Engineer: The target is the SUKH-3 immunity protein of an Actinomycetes toxin-antitoxin system: MPDDILAAWPLAPASEADWLADLAQDDGLTGYEAPGRPDAAWVLGGMYERGEAAEDSLNHEQSRDEHPGPGWQRLRWAELAARIGDPVVPQGLYPCYHCFPSAKEAEIRPGSIEWPAEGSLDRPTWDQLIRFLTEHSPQGTDTPCLAYYNPIIARDFEIGRVRFGRLGDAQSLFDNPEIWYTPSNLWAADHSWVVCTDYDLWGTKVCGPHSLVEALLTDPELEAVRLPWTS

The starting nanobody, numbered sequentially along its chain, is: EVQLVESGGGLVQPGGSLRLSCTASGMVERIRIMGWYRQAPGNQRELAATIRFTDRTDYADSVKGRFTISRDKNTVYLQMNSLKPEDTAVYYCHLLGLSPTLTAEEYWGQGTQVTVSS

This is the structural model for those sequences.
Amino acid sequence: MPDDILAAWPLAPASEADWLADLAQDDGLTGYEAPGRPDAAWVLGGMYERGEAAEDSLNHEQSRDEHPGPGWQRLRWAELAARIGDPVVPQGLYPCYHCFPSAKEAEIRPGSIEWPAEGSLDRPTWDQLIRFLTEHSPQGTDTPCLAYYNPIIARDFEIGRVRFGRLGDAQSLFDNPEIWYTPSNLWAADHSWVVCTDYDLWGTKVCGPHSLVEALLTDPELEAVRLPWTS
Amino acid sequence: EVQLVESGGGLVQPGGSLRLSCTASGMVERIRIMGWYRQAPGNQRELAATIRFTDRTDYADSVKGRFTISRDKNTVYLQMNSLKPEDTAVYYCHLLGLSPTLTAEEYWGQGTQVTVSS
């Protein structure tokens, strides 16, 4: 056989989907609930604001975000919220394209904000999240993990199956040139934590140990809010 | 097993309106996208409108402002206003969802004829 596009993450037995499927509710709006994990947070998707000399975003029409290019600066959700009077995430909602309606109506120039990726982590967030998962998993880089790519995004039914690998190989889940988005779900095989970046989300739900969630909340590079969230 | 049951097609004069509906039976919990595609004689099937489980909608340029997609649980509707002869086509309900084991499932309706003629 030719090499698998995810050679470090071979297909897992179909039964490995059972745990994740049992978490799913008819509630694709907020990703999976994971009762029995001590803590949870939204890690808010990265967004950027165009400077005066910035060129057009390099990320236009990409399914996976990179930094949009020279002249674009990180824009925090809290900063935009304070600037325009919208909540960071409205009560009863989740991080998604409905957030910041006033900013979309008030944009002075078309394309002045590069909104968060939908259904995929951007590179800075992915790198930091994998680091924290590694630091807060007892087996570190040897931690057995499962990954699931939502096949609806890819329109590729082969990719929409659960894969098994180790946390130390997580970079191959991002750097694969045949896959333009990050896994919709990544979880530890012992179920101690689960990550959800579902289809239309502008953020990533992380359920897991309190120490992991505290690290996400206090990291100066990420922007996260603890669940349950009240705005 | 999911089955899609369509209704609401027919013959209408230009400028008229029709409302299509499509009900999905079976596994409702994991529906991700529902929508309407259309196929005129001699043409390829093309997207008309979709609605996601998040209620986000997308429309083909040719129908924007005239067609409105909406849903109520497992039923999707397409309100078609200001109909033109070029809207004449067979309209197919479409559903993308996930199986109980999280694999992709795709379903199509049988199609309902919409004819716009004077």

Analyst: Every structure and outcome here is a computed prediction, with no assay behind it.

Engineer: Take R30L+L98F+L102D. In the binder's CDR1, Arg30 hydrogen-bonds to target Ala21's backbone. In CDR3, Leu98 rests on target Pro151 and Ile152, while Leu102 lies against target Leu20, Ala21 and Tyr148.

Analyst: This candidate scores far below the start, with no reliable placement on the target. Putting a charge into Leu102's hydrophobic site may be costly, but the swaps can't be separated.

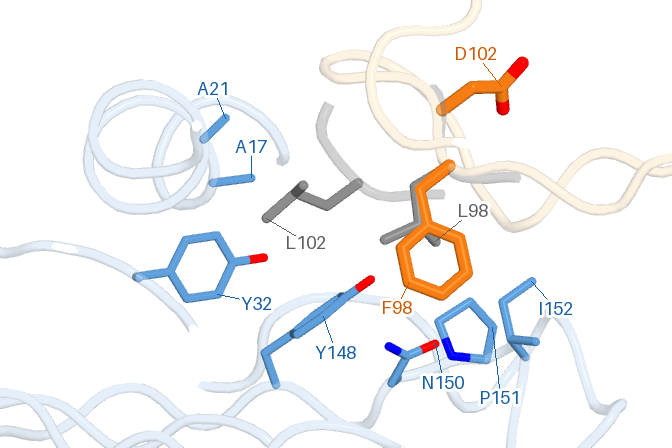
L98F and L102D on the earlier pose, with target Ala21, Tyr148, Pro151 and Ile152; old side chains are gray, new ones orange and target residues blue. Dashes in these pictures mark polar contacts in a single prediction; the discussion ignores those that don't recur across predictions.

Engineer: What about R30G alone, giving up that bond to Ala21?

Analyst: It ranks better and becomes the best design so far. The binder repositions, with Gly30 grazing target Asp26 and Gly28. Binder Arg32 gains salt bridges to target Asp198 and Asp200, and binder Arg52 to target Glu118, though binder Thr54 loses its hydrogen bond to Asp200. The improved charge pairing probably outweighs the losses.

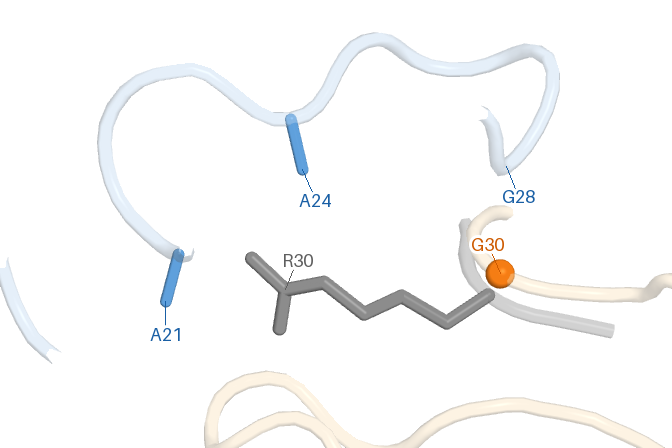
R30G with target Ala21, Ala24 and Gly28.

Engineer: Keeping Gly30, how does T103K fare? Thr103, in CDR3, leans on target Arg161.

Analyst: Far below the best design so far. Lys103 finds no lasting partner. Repulsion from Arg161 might contribute, but that is an inference about this particular design.

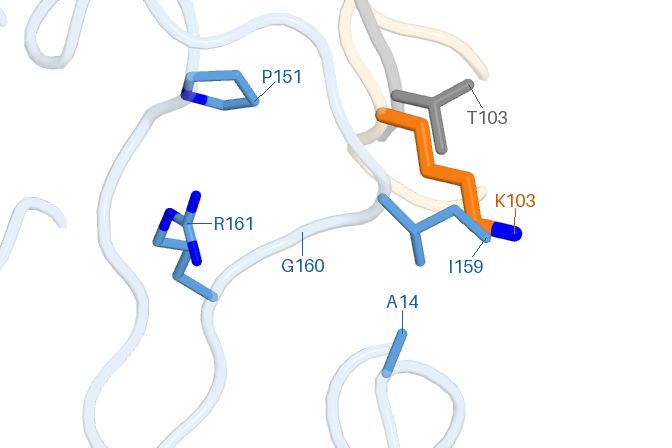
T103K with target Pro151, Gly160 and Arg161.

Engineer: And E29F? Glu29, in CDR1, sits against target Asp26.

Analyst: It ranks worse. Phe29 reaches target Ala21 and Ala24, but binder Arg32 loses its salt bridge to Asp200 and its hydrogen bond to target Gly28's backbone. The new hydrophobic contact apparently doesn't repay that.

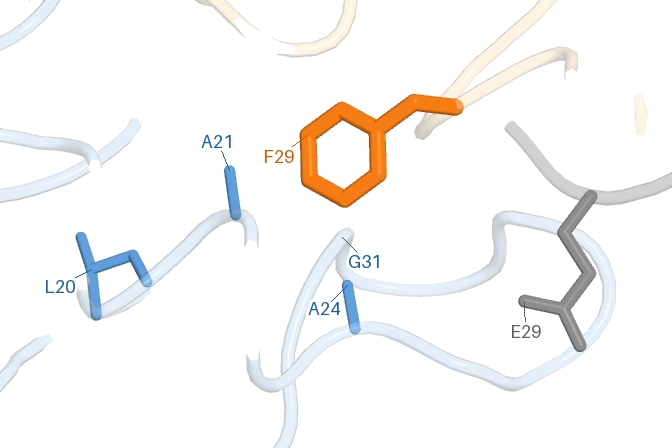
E29F with target Leu20, Ala21 and Ala24, the old binder overlaid on the new pose.

Engineer: Consider G30P+G97N+L98M. Gly30 skims target Asp26 and Gly28, CDR3's Gly97 skims target Ile152, and Leu98 covers Pro151 and Ile152.

Analyst: The candidate scores far below the best design so far, and its position is uncertain. Proline could restrict CDR1, or methionine could fit less snugly than leucine; neither is isolated.

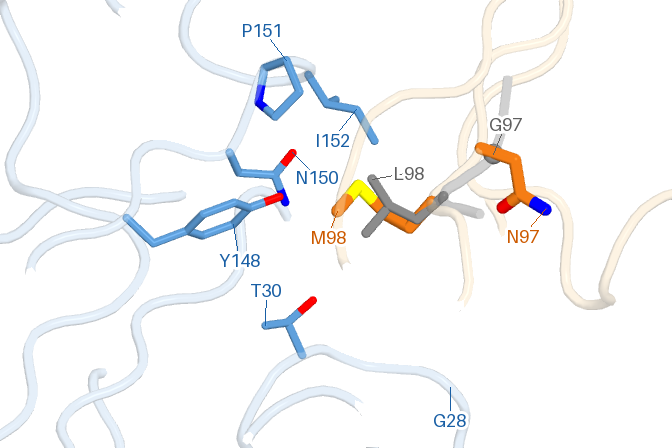
G97N and L98M with target Asn150, Pro151 and Ile152.

Engineer: What does D55T do? Asp55, in CDR2, only brushes target His98.

Analyst: It ranks far worse, leaving no dependable binding position. So faint a contact doesn't explain that. Aspartate often stabilizes tight turns, so it may be shaping the loop.

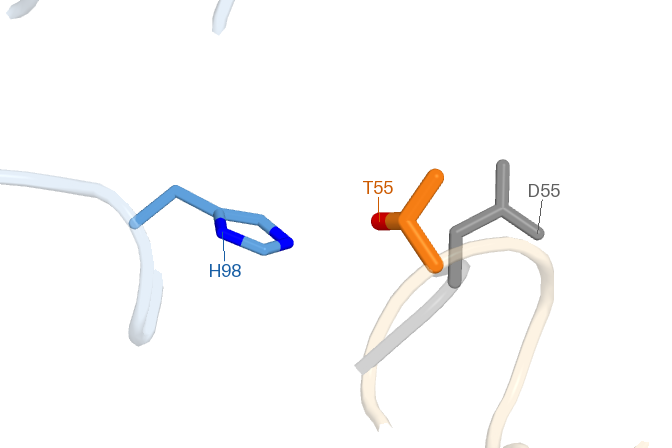
D55T on the earlier pose, with target His98.

Engineer: Now T54L+G97R+T103K. CDR2's Thr54 touches target Asp200 and hydrogen-bonds through its backbone to target His98. Gly97 skims Ile152, and Thr103 meets Arg161.

Analyst: Together they score above the R30G design, so all three carry forward into the best design so far. Leu54 keeps the backbone bond and adds a hydrophobic contact with target Cys96. Arg97 only grazes Ile152, Lys103 still lacks a stable partner, and binder Ala104 regains contact with target Phe157. Since T103K alone did badly, T54L, G97R or both presumably compensate.

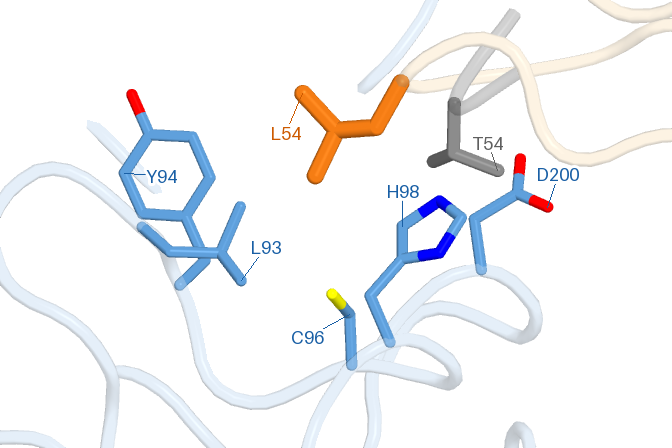
T54L with target Cys96, His98 and Asp200.

Engineer: From there, what about E29D+L98Y+P100L? Glu29 lightly touches target Asp26, Leu98 covers Pro151 and Ile152, and CDR3's Pro100 grazes target Ala21.

Analyst: That ranks far worse, with no trustworthy arrangement of the pair. Tyrosine may be too bulky for Leu98's site, and losing proline may loosen CDR3, but the cause stays open.

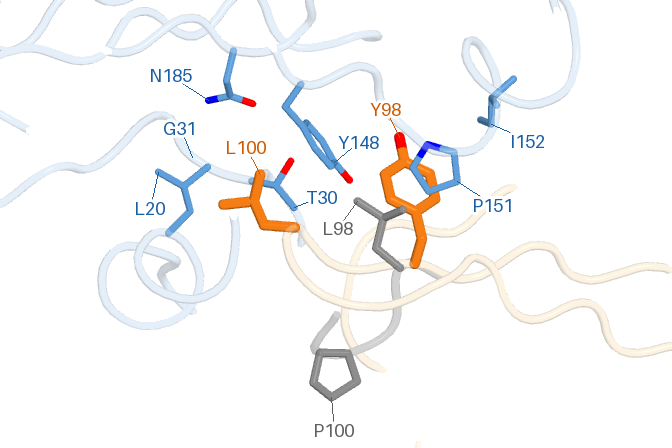
L98Y and P100L with target Leu20, Tyr148, Pro151 and Ile152.

Engineer: And E29D+L54F+L98K? Glu29 and Leu98 start from those same contacts, and Leu54 lies against target Cys96.

Analyst: It scores far below the best design so far and isn't placed with any certainty. Charged lysine seems a poor match for nonpolar Pro151 and Ile152, though either other swap could contribute.

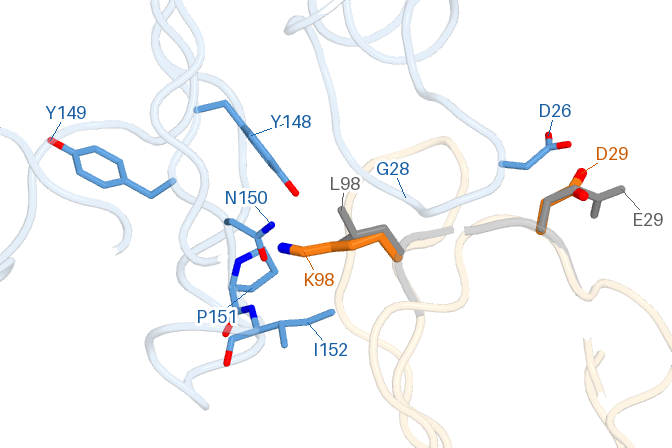
E29D and L98K on the earlier pose, with target Asp26, Pro151 and Ile152.

Engineer: How about G30R+L54T+K103E? Gly30 now shares a backbone hydrogen bond with target Asp26, Leu54 meets Cys96 and His98, and Lys103 has no regular partner.

Analyst: The candidate ranks about level, so the best design so far stays. Arg30 keeps the Asp26 bond and touches target Gly28. Thr54 keeps the His98 bond but loses Cys96, and Glu103 brushes target Pro151, Gly160 and Arg161. Backbone bonds can survive side-chain changes, which may explain the tolerance, although gains and losses could also cancel.

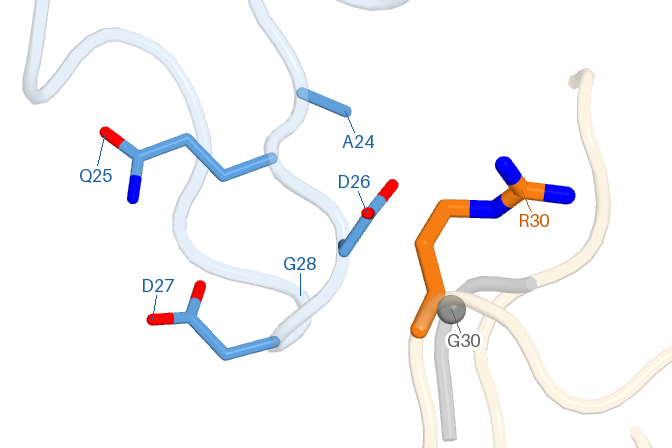
G30R with target Asp26, Asp27 and Gly28.

Engineer: Next is F53V+L96N+P100A. CDR2's Phe53 nestles among target Asp27, Leu29, Tyr94 and Asp200. CDR3's Leu96 contacts Ile152, and Pro100 grazes Ala21.

Analyst: This ranks far worse, without a credible docking position. Valine probably can't fill the ring's space, and polar asparagine is an unlikely partner for Ile152, but their shares are unknown.

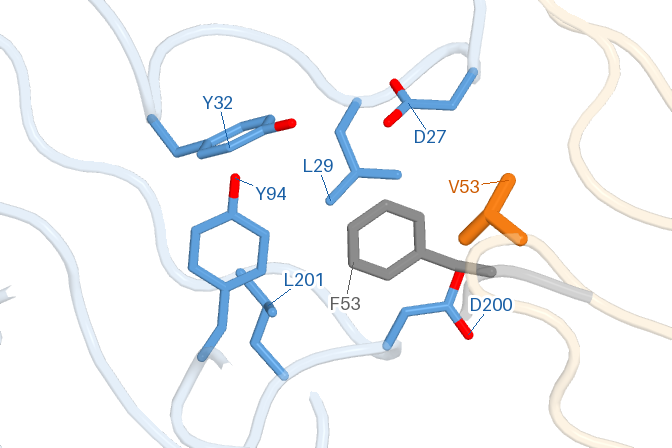
F53V on the earlier pose, with target Asp27, Leu29, Tyr94 and Asp200.

Engineer: What of R52Y+R56T+L102S? In CDR2, Arg52 pairs with target Glu118 and Asp200, while Arg56 pairs with Glu118 and lies against target Tyr97. Leu102 sits by Leu20, Ala21 and Tyr148.

Analyst: It scores far below the best design so far, with its placement unresolved. Removing both positive charges and a hydrophobic side chain likely weakens predicted binding on both sides of the site.

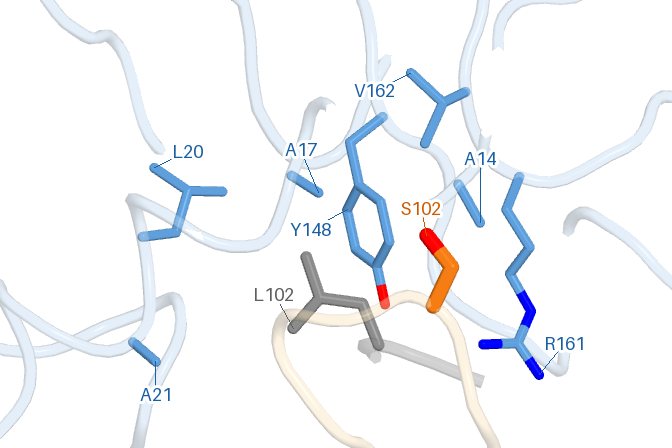
L102S with target Leu20, Ala21 and Tyr148.

Engineer: Then R56K+L98F+L102I. Arg56 meets target Tyr97 and Glu118, Leu98 covers Pro151 and Ile152, and Leu102's contacts include a backbone hydrogen bond to Tyr148.

Analyst: Although each swap keeps its residue's general chemistry, the candidate ranks far worse. The binder settles differently. Lys56 preserves the salt bridge, but Phe98 trades Pro151 for target Asn150, and Ile102 holds no consistent contact. That suggests CDR3 needs the right shape as well as hydrophobicity.

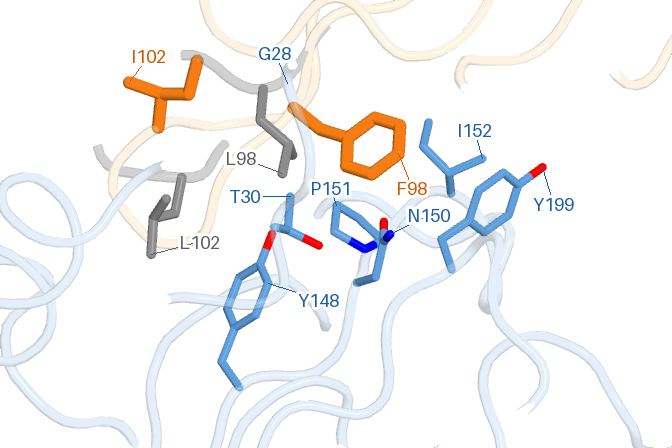
L98F and L102I with target Tyr148, Asn150, Pro151 and Ile152.

Engineer: And G30D+F53L+L96K? Gly30 bonds to target Asp26, Phe53 sits among Asp27, Leu29, Tyr94 and Asp200, and Leu96 touches Ile152.

Analyst: Its score falls far below the best design so far, and no convincing complex emerges. An acid beside Asp26, a lost aromatic ring and a charge beside Ile152 are all plausible causes.

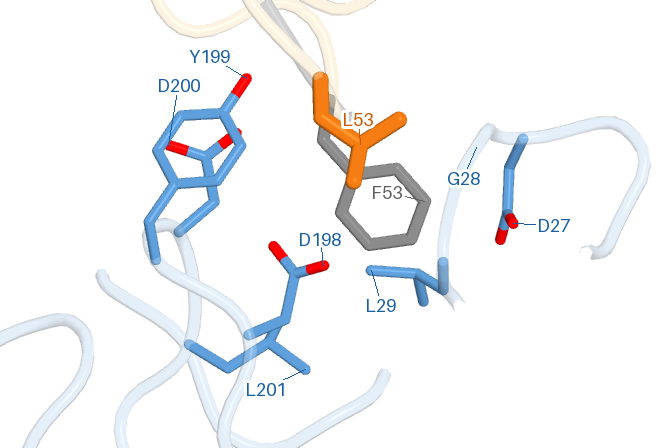
F53L with target Asp27, Leu29, Tyr199 and Asp200.

Engineer: What about P100D alone? Pro100 has just that light contact with target Ala21.

Analyst: It ranks far worse. Asp100 grazes Ala21 too, so the contacts offer no explanation. Proline's rigidity may help hold CDR3 in shape.

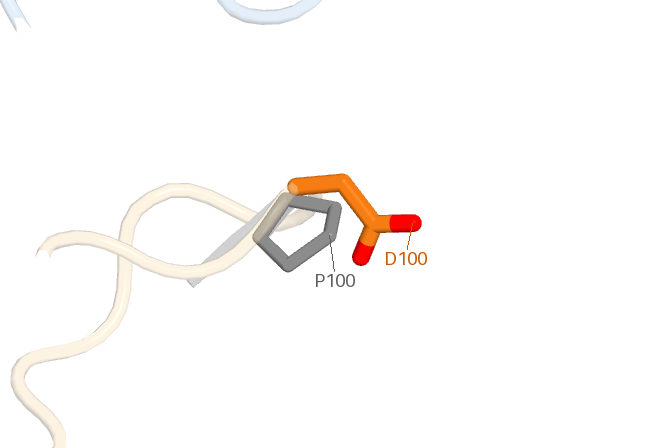
P100D, with no target residue close enough to be drawn.

Engineer: Take R32N+R52S+K103N. CDR1's Arg32 pairs with target Asp198 and Asp200 and touches Gly28, Leu29, Ile152 and Tyr199. Arg52 bridges Glu118 and Asp200, while Lys103 is unpartnered.

Analyst: This scores far below the best design so far. Asn32 loses steady contact, Ser52 offers only a hydrogen bond to Asp200, and Asn103 skims target Gly160. Short, neutral side chains probably can't replace the arginines against this acidic patch.

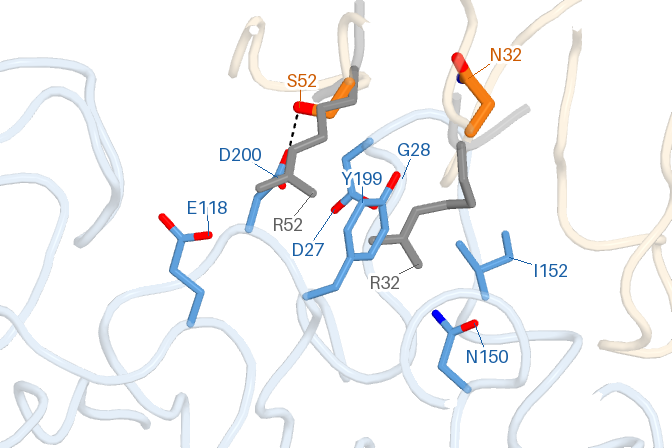
R32N and R52S with target Gly28, Glu118, Tyr199 and Asp200.

Engineer: Which design is best overall?

Analyst: The one carrying R30G+T54L+G97R+T103K. It ranks far better than the start, with moderate confidence in its predicted interface. Its sequence is: EVQLVESGGGLVQPGGSLRLSCTASGMVEGIRIMGWYRQAPGNQRELAATIRFLDRTDYADSVKGRFTISRDKNTVYLQMNSLKPEDTAVYYCHLLRLSPTLKAEEYWGQGTQVTVSS

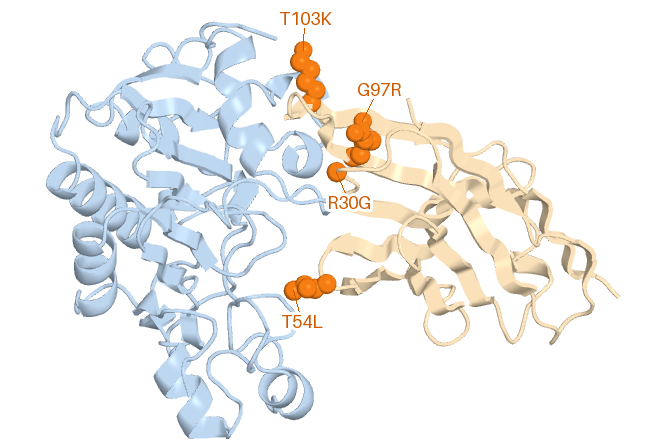
The final complex, with the target pale blue, the binder pale orange and side chains differing from the start as orange spheres.

Engineer: So what does this target want from a binder?

Analyst: The predictions favor long, positive side chains, binder Arg32, Arg52 and Arg56, facing target Glu118, Asp198 and Asp200. They favor binder Phe53's aromatic ring beside target Leu29 and Tyr94, leucines at binder 96 and 98 over the target's Pro151 and Ile152 patch, and binder Leu102 against target Leu20, Ala21 and Tyr148. These preferences rest largely on contacts and grouped swaps.

Binder positions 30 and 54 contribute backbone bonds and accept some variation. Keep binder Asp55 and Pro100, where single swaps were very costly despite faint contacts. Avoid neutralizing the interface arginines, putting phenylalanine at binder 29, or changing the shape or polarity of the CDR3 leucines.